Q: The target is the restriction endonuclease type IV Mrr domain-containing protein from Clostridium. Every structure and every verdict here comes from computation, not from a binding measurement.
Target sequence: MLKSFYVLMNSKNIEKSLIKFRKISIKKVSQIIIKECIKEKLNYEIIEKNNNEFIVEISSSRKKTLIVFHKALAVTIYDYYKFIRLIQDRKIDKGVYITTGVFQQDVYNMAETDRFINRIKLLNGKDFVVKQRWIKRKKHHHISYDKLSFKSLF
Starting binder, 70 residues: MRGESIEELIERLEREFGRASRRLGRLFRNVLRRLRRYADRRRSRDEDDFRWILRHALDQFRRYRRRYRR

Computed backbone of the complex, before any changes:
């Protein structure tokens, strides 16, 4: 209810933020995540970093988190299963897949039936933008790259 | 699994999905069809990745059918 009402009343500002979010570079995303890992004294291992993807494993003594940040219009079922394979092969406790775009419906359908369902979180571009604004409680500010945070997903 | 070709694995998936309820079978058959399209179109396709994905999807189907098909 509150998030749906927030989205309804702020749709223009959310769309502007999403347009800006889609333009973020992988270099910037990696810098933010790595700075947050260092500040939180967490270990990290970069699995992939290219123009469209940043994949990192973040670990403490008790928990391994996999974060995938993927610049794409749509995340495919093939992309989903490669993510699940990483979770299994690396014994990840929590997997987070973030895209600037959307997930194909087949991804949501298959995630619901997967035994890993309770260990994964899928965030499309709109979900992520709304989450940033809701957590920051900043009704009147556009998304700023310098204020983006991934720490709550660790 | 190592002795089973990708085509043999696909045929097994199609048989298993065909024996399920219409809704569950359609879901997994549609996913299998999309996976084949993506595998055919990607230049950096790793056959090992595709084999792993097919086996995971089969295990996912079997587990879900057994536990939640009511």
The first design makes three swaps, F28M on helix 2 and I53A and Q60E on helix 3. Tell me if F28M/I53A/Q60E compromises binding.

A: Yes, predicted binding is badly compromised, and the starting binder remains the running best. In it, F28 rests on the target's M110, I53 sits against Y78 and Y81, and Q60 hydrogen-bonds to Y81, T113 and the backbone of M110. The variant's pose can't be trusted, so its new contacts are unknown. One likely factor is that E60 puts a negative charge near the target's acidic D114, but the three swaps can't be separated.

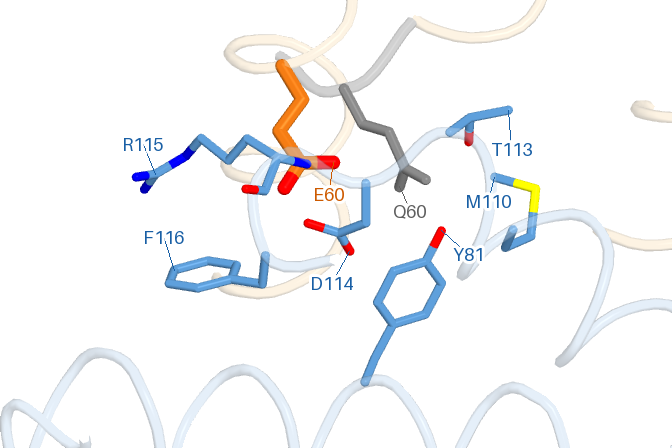
Q60E close-up, with the old side chain gray, the new one orange and target residues including Y81, M110, T113 and D114 blue, the variant being laid onto the earlier pose. Each close-up shows one of several predicted models, with close polar atoms joined by dashes; the text follows the consensus of the predictions, so the two can differ.

Q: Next come Y38R on helix 2 and H56Y on helix 3. In terms of binding, is the Y38R/H56Y variant an improvement or a regression over the running best?

A: An improvement, by prediction, and it becomes the running best. Y38 lay on the target's T76 and Y78 and hydrogen-bonded to Q104; R38 keeps only the Y78 contact. H56 touched Y81, I84 and F116 and hydrogen-bonded to D114. Y56 keeps all of that and also packs against D114. The larger aromatic ring at 56 may outweigh what is lost at 38, though the pair was tried only together.

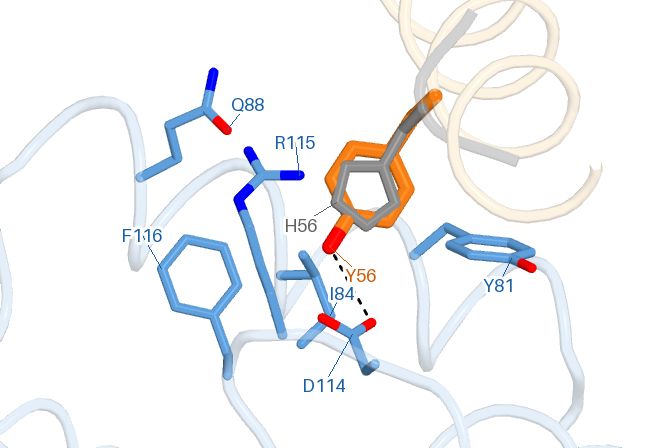
H56Y close-up, with the target's Y81, I84, D114 and F116 among the residues drawn.

Q: Now R38V on helix 2 with W52T on helix 3. Could you give me your verdict on R38V/W52T: a help, a hindrance, or neither for binding the target?

A: A hindrance, and a large one in the predictions; the running best stands. Before the change, R38 lies on the target's Y78, while W52 covers I84 and R85. No reliable pose comes with the new pair. Threonine is far smaller than tryptophan, so lost coverage of I84 and R85 is a plausible cause, but V38 could share the blame.

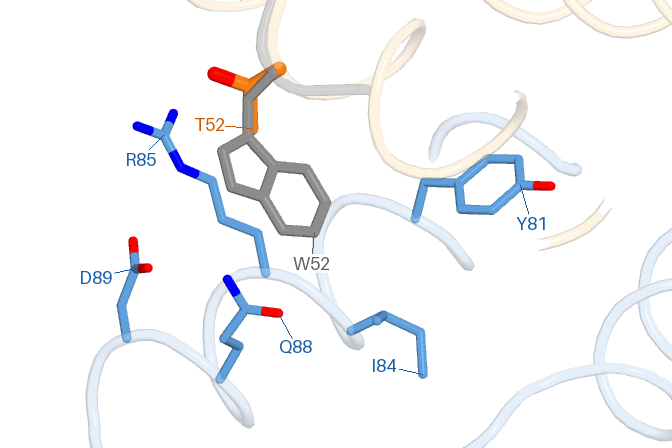
W52T close-up, the variant laid onto the earlier pose, with the target's I84 and R85 among the residues drawn.

Q: True or false: R34K on helix 2 plus Y56F on helix 3 would boost the binder's affinity for the target.

A: False; predicted affinity drops sharply, and the running best is unchanged. R34 packs on the target's I77 and forms a salt bridge with D106. Y56 touches Y81, I84, D114 and F116 and hydrogen-bonds to D114. The new pose is too uncertain to read. Phenylalanine has no hydroxyl, so it can't replace the hydrogen bond to D114, which may matter here. K34 keeps the positive charge, yet its part in the drop is unknown.

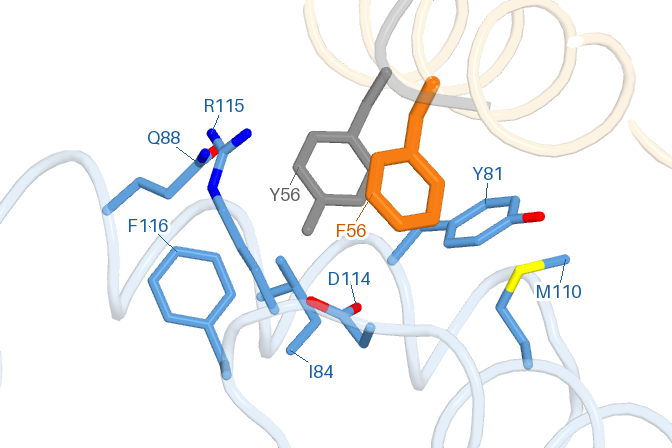
Y56F close-up, with the target's Y81, I84, D114 and F116 among the residues drawn.

Q: Three swaps follow: L27T on helix 2, with D49W and F50S on helix 3. Tell me if L27T/D49W/F50S compromises binding.

A: Yes, predicted binding falls a long way, so the running best holds. T27 still touches the target's N109 and M110 and adds a hydrogen bond to N109. W49 packs on K82 and R85 but gives up D49's salt bridge with R85. S50 loses F50's contact with Y78, and R34 comes off I77. The lost charge pairing and greasy contact probably cost more than the new contacts return, though no single swap can be singled out.

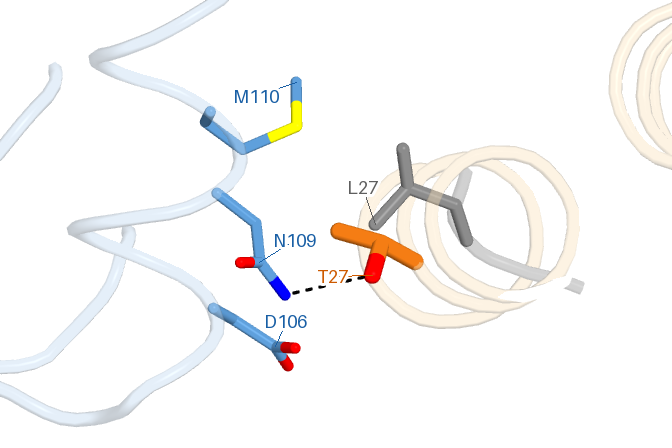
L27T close-up, showing the target's D106, N109 and M110.

Q: Then R38Q on helix 2 and D48E on helix 3. In terms of binding, is the R38Q/D48E variant an improvement or a regression over the running best?

A: A regression in the predictions, and the running best stays. Locally it looks harmless: Q38 touches the target's T76 and Y78 and its side chain hydrogen-bonds to the backbone of Y78, while E48 keeps D48's salt bridge with R85. R42 even gains a salt bridge with D79. Elsewhere, V31 and R34 leave I77, and F50 leaves Y78. That loss of packing may explain the result, but which swap causes it is unclear.

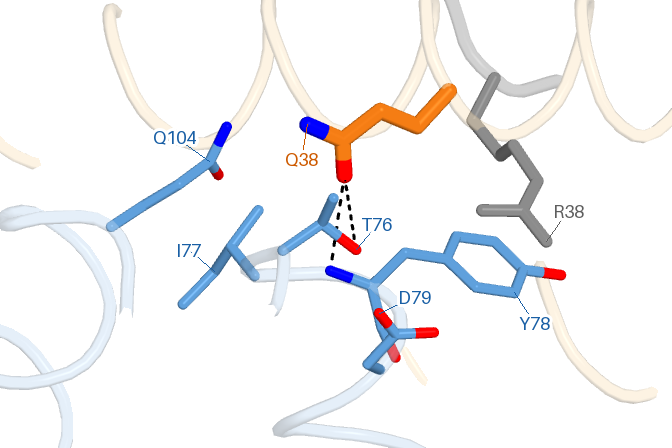
R38Q close-up, with the target's T76, Y78 and D79 among the residues drawn.

Q: On helix 3, D46V and Q60F. Could you give me your verdict on D46V/Q60F: a help, a hindrance, or neither?

A: A hindrance, with a large predicted loss; the running best carries on. D46 only grazes the target's Y78, whereas Q60 hydrogen-bonds to Y81, T113 and the backbone of M110. The variant has no dependable pose. A phenylalanine side chain can't form those hydrogen bonds, so Q60F is a reasonable suspect, though not an isolated one.

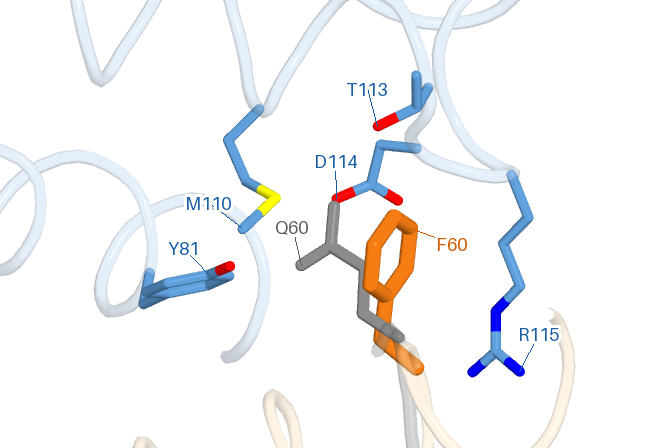
Q60F close-up, with the target's Y81, M110 and T113 among the residues drawn.

Q: True or false: R38Q on helix 2, with Y56I and A57Y on helix 3, would boost the binder's affinity for the target.

A: False; affinity is predicted to go down steeply, leaving the running best in place. R38 and A57 pack on the target's Y78 and Y81 respectively, and Y56 has its broad contact with Y81, I84, D114 and F116. How the variant sits is not confidently predicted. Isoleucine can't hydrogen-bond to D114 through its side chain, which may contribute, but the bulky Y57 and the Q38 swap cloud the picture.

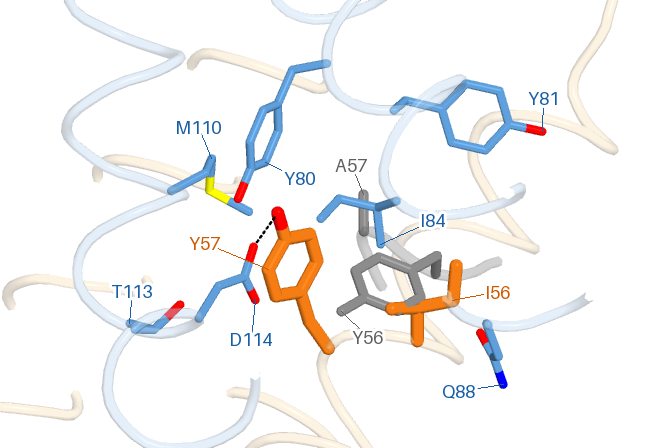
Y56I and A57Y close-up, with the target's Y81, I84 and D114 among the residues drawn.

Q: Two helix 2 swaps now, F28L and L35N. Tell me if F28L/L35N compromises binding.

A: Yes, and the predicted loss is large; the running best remains. L28 loses the target's M110 and merely grazes Y78, while N35 drops L35's contacts with I77 and Y78. L27 and V31 lose contacts too. R23 gains a salt bridge with D106, L24 reaches I77 and F61 reaches M110, so the interface seems to have rearranged. Polar asparagine is a poor stand-in for leucine against I77, which may be part of the reason.

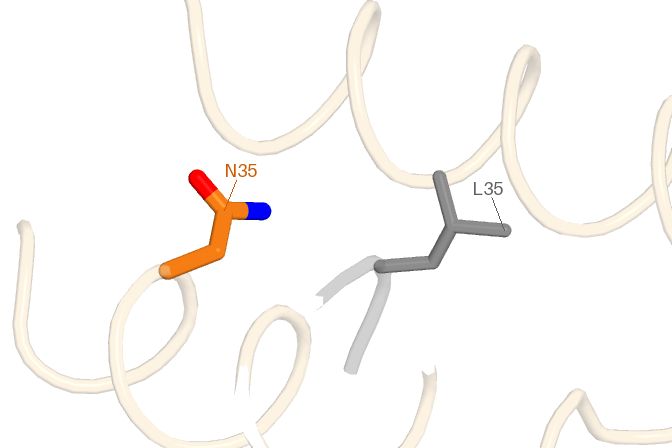
L35N close-up, the old binder laid onto the new pose, with no target residue near enough to be drawn.

Q: V31N on helix 2 and I53L on helix 3 come next. In terms of binding, is the V31N/I53L variant an improvement or a regression over the running best?

A: A regression, predicted to be large, so the running best is kept. V31 packs on the target's I77, D106 and M110, and I53 on Y78 and Y81. The new arrangement can't be read with confidence. Asparagine is polar where valine met greasy I77 and M110, a likely handicap. I53L is a milder change, but it isn't cleared by this test.

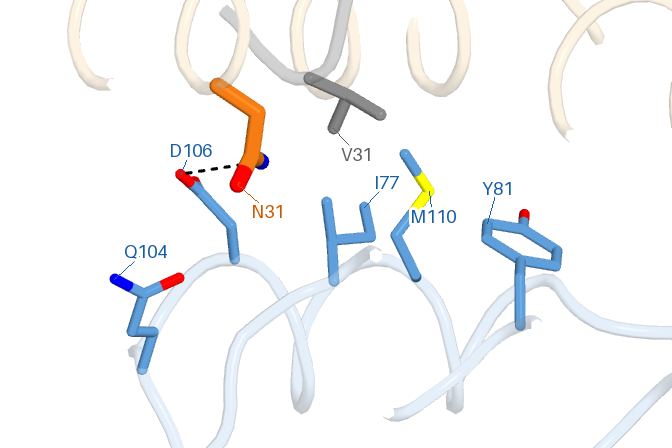
V31N close-up, with the target's I77, D106 and M110 among the residues drawn.

Q: Both on helix 3: F50V and Y56N. Could you give me your verdict on F50V/Y56N: a help, a hindrance, or neither?

A: A hindrance, again with a large predicted drop, and the running best doesn't move. F50 packs on the target's Y78, and Y56 spans Y81, I84, D114 and F116. The variant's pose is unreliable. Both replacements are smaller and lack an aromatic ring, so reduced coverage is the simplest inference; the two can't be told apart.

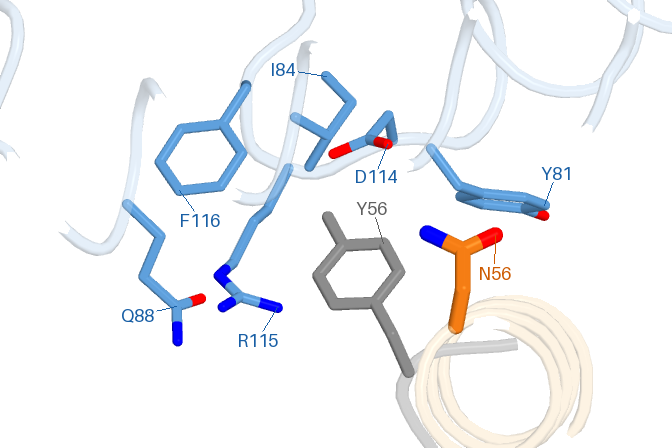
Y56N close-up, the variant laid onto the earlier pose, with the target's Y81, I84 and D114 among the residues drawn.

Q: True or false: N30I on helix 2 plus A57G on helix 3 would boost the binder's affinity for the target.

A: False; the prediction is a steep fall, and the running best survives. N30 only brushes the target's D106, and A57 makes a small contact with Y81. Glycine has no side chain to keep that contact. Such modest contacts don't fully explain so large a drop, and there is no trustworthy pose to fill the gap.

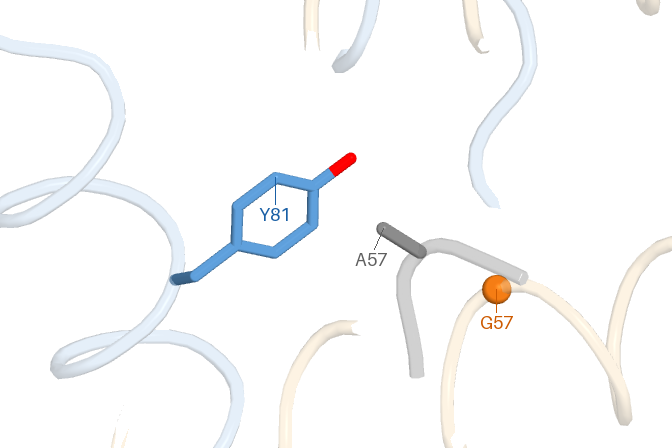
A57G close-up, showing the target's Y81.

Q: Then R34Q and R38F on helix 2 with Y64A on helix 3. Tell me if R34Q/R38F/Y64A compromises binding.

A: No, predicted binding is intact: it comes out about level, so the running best is retained. Q34 swaps R34's salt bridge with the target's D106 for a hydrogen bond and leaves I77. F38 touches T76 as well as Y78. A64 loses Y64's contact with T113, and L35 leaves Y78, while W52 gains Q88 and Q60 gains M110. Gains and losses may roughly cancel.

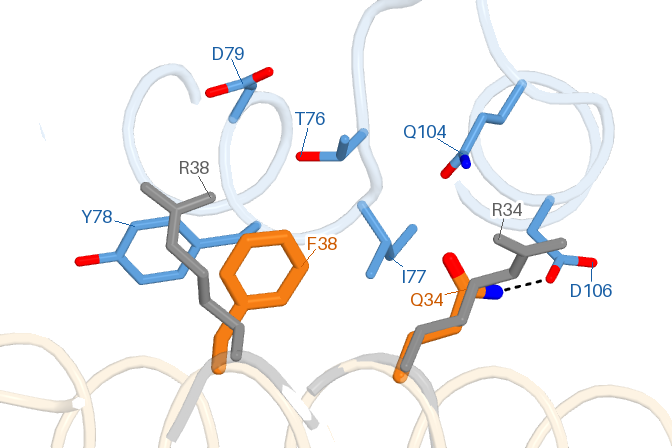
R34Q and R38F close-up, with the target's T76, I77, Y78 and D106 among the residues drawn.

Q: F28S and L35R on helix 2, and Y56H on helix 3. In terms of binding, is the F28S/L35R/Y56H variant an improvement or a regression over the running best?

A: A regression, and a large one by prediction; the running best is untouched. F28 sits on the target's M110, and L35 on I77 and Y78. H56 is the starting residue, which could touch Y81 and hydrogen-bond to D114. The variant's own pose is not dependable. Charged arginine replacing leucine beside I77 is a plausible problem, but the three swaps arrive together.

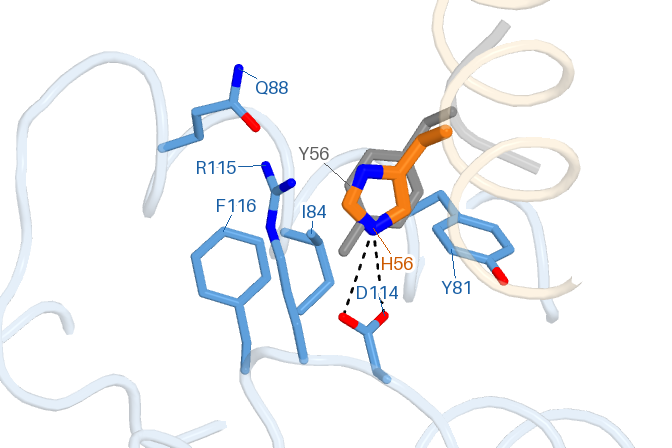
Y56H close-up, with the target's Y81, I84, D114 and F116 among the residues drawn.

Q: R34Q returns on helix 2, now with D46E on helix 3. Could you give me your verdict on R34Q/D46E: a help, a hindrance, or neither?

A: A help, according to the predictions, and this design becomes the running best. Q34 hydrogen-bonds to the target's D106 but gives up R34's salt bridge and its packing on I77. E46 grazes Y78 just as D46 did. Q60 gains contact with M110. These contacts don't clearly explain the gain, and neither swap can claim it alone.

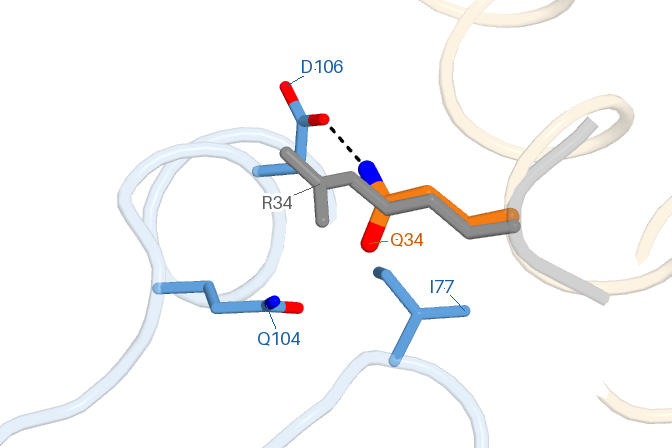
R34Q close-up, showing the target's I77, Q104 and D106.

Q: True or false: V31P on helix 2 plus R65Y on helix 3 would boost the binder's affinity for the target.

A: False; predicted affinity falls heavily, and the running best stays put. Yet P31 keeps all of V31's contacts, with the target's I77, D106 and M110, and residue 65 has no steady target contact before or after. The only listed loss is Q60's packing on M110. The contacts don't account for a drop this large.

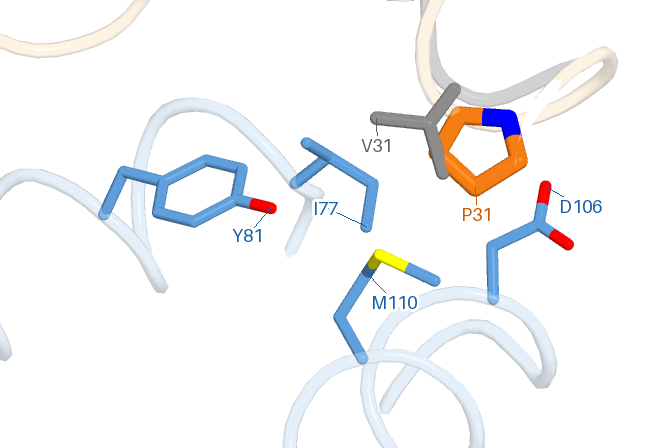
V31P close-up, showing the target's I77, Y81, D106 and M110.

Q: V31P again, this time with N30R on helix 2 and A57L on helix 3. Tell me if N30R/V31P/A57L compromises binding.

A: It doesn't; it is predicted to strengthen it, and this design takes over as the running best. N30 only brushed the target's D106, whereas R30 packs on it and forms a salt bridge. P31 keeps I77 and M110 but leaves D106. L57 just grazes Y81 and M110. Q60 gains packing on Y81 and loses M110, which L27 also leaves. Opposite charges meeting at D106 probably help, though N30R was not tested alone. Proline at 31 can't by itself explain the previous loss, since it is present here too.

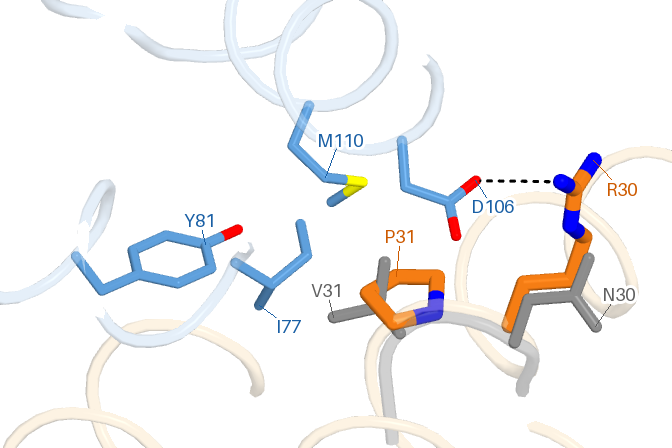
V31P and N30R close-up, showing the target's I77, Y81, D106 and M110.

Q: Which design stands as the overall best, and how does it compare with the start?

A: The N30R/V31P/A57L design, which also carries Y38R, H56Y, R34Q and D46E from earlier rounds. It is predicted to be far better than the starting binder.
Final sequence: MRGESIEELIERLEREFGRASRRLGRLFRRPLRQLRRRADRRRSREEDDFRWILRYLLDQFRRYRRRYRR

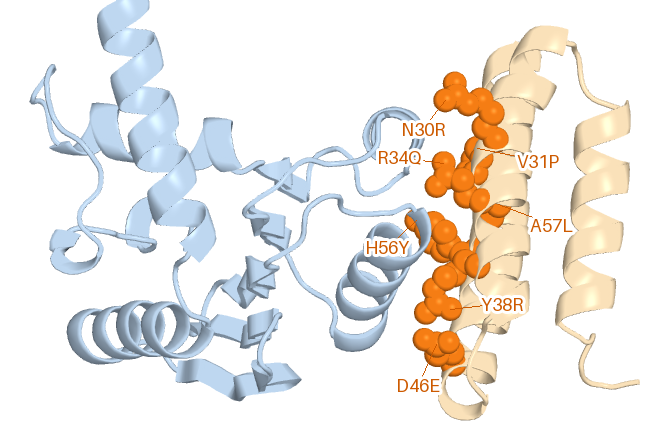
The whole final complex, target pale blue and binder pale orange, with the side chains that differ from the start as orange spheres.

Q: So what does this target want from a binder?

A: The predictions favor greasy side chains from helix 2 against I77, Y78 and M110: L27, F28, P31 and L35. On helix 3, F50 and I53 meet Y78 and Y81, and W52 covers I84 and R85. Smaller or polar replacements at these positions appear only in designs that fell far behind, always with other swaps.

Position 56 favors tyrosine, which combines a broad aromatic contact with a hydrogen bond to D114. F, I, N and a return to H all sat in much weaker designs, though never alone. Q60 suits its polar surroundings, and both E and F there came with large losses.

Charge matters too. Acidic D48 and D49 pair with R85, and R30 pairs with D106, while Q34 is enough beside it. Position 38 is looser: R serves well and F came out level in company, but Q and V appeared only in losing designs. At 57, L sits in the best design, while G and Y came with large losses.

What to avoid, then, is polar or shrunken side chains facing I77, Y78 and M110, and giving up the acids facing R85. Since every design changed at least two residues, these are leanings, not proofs.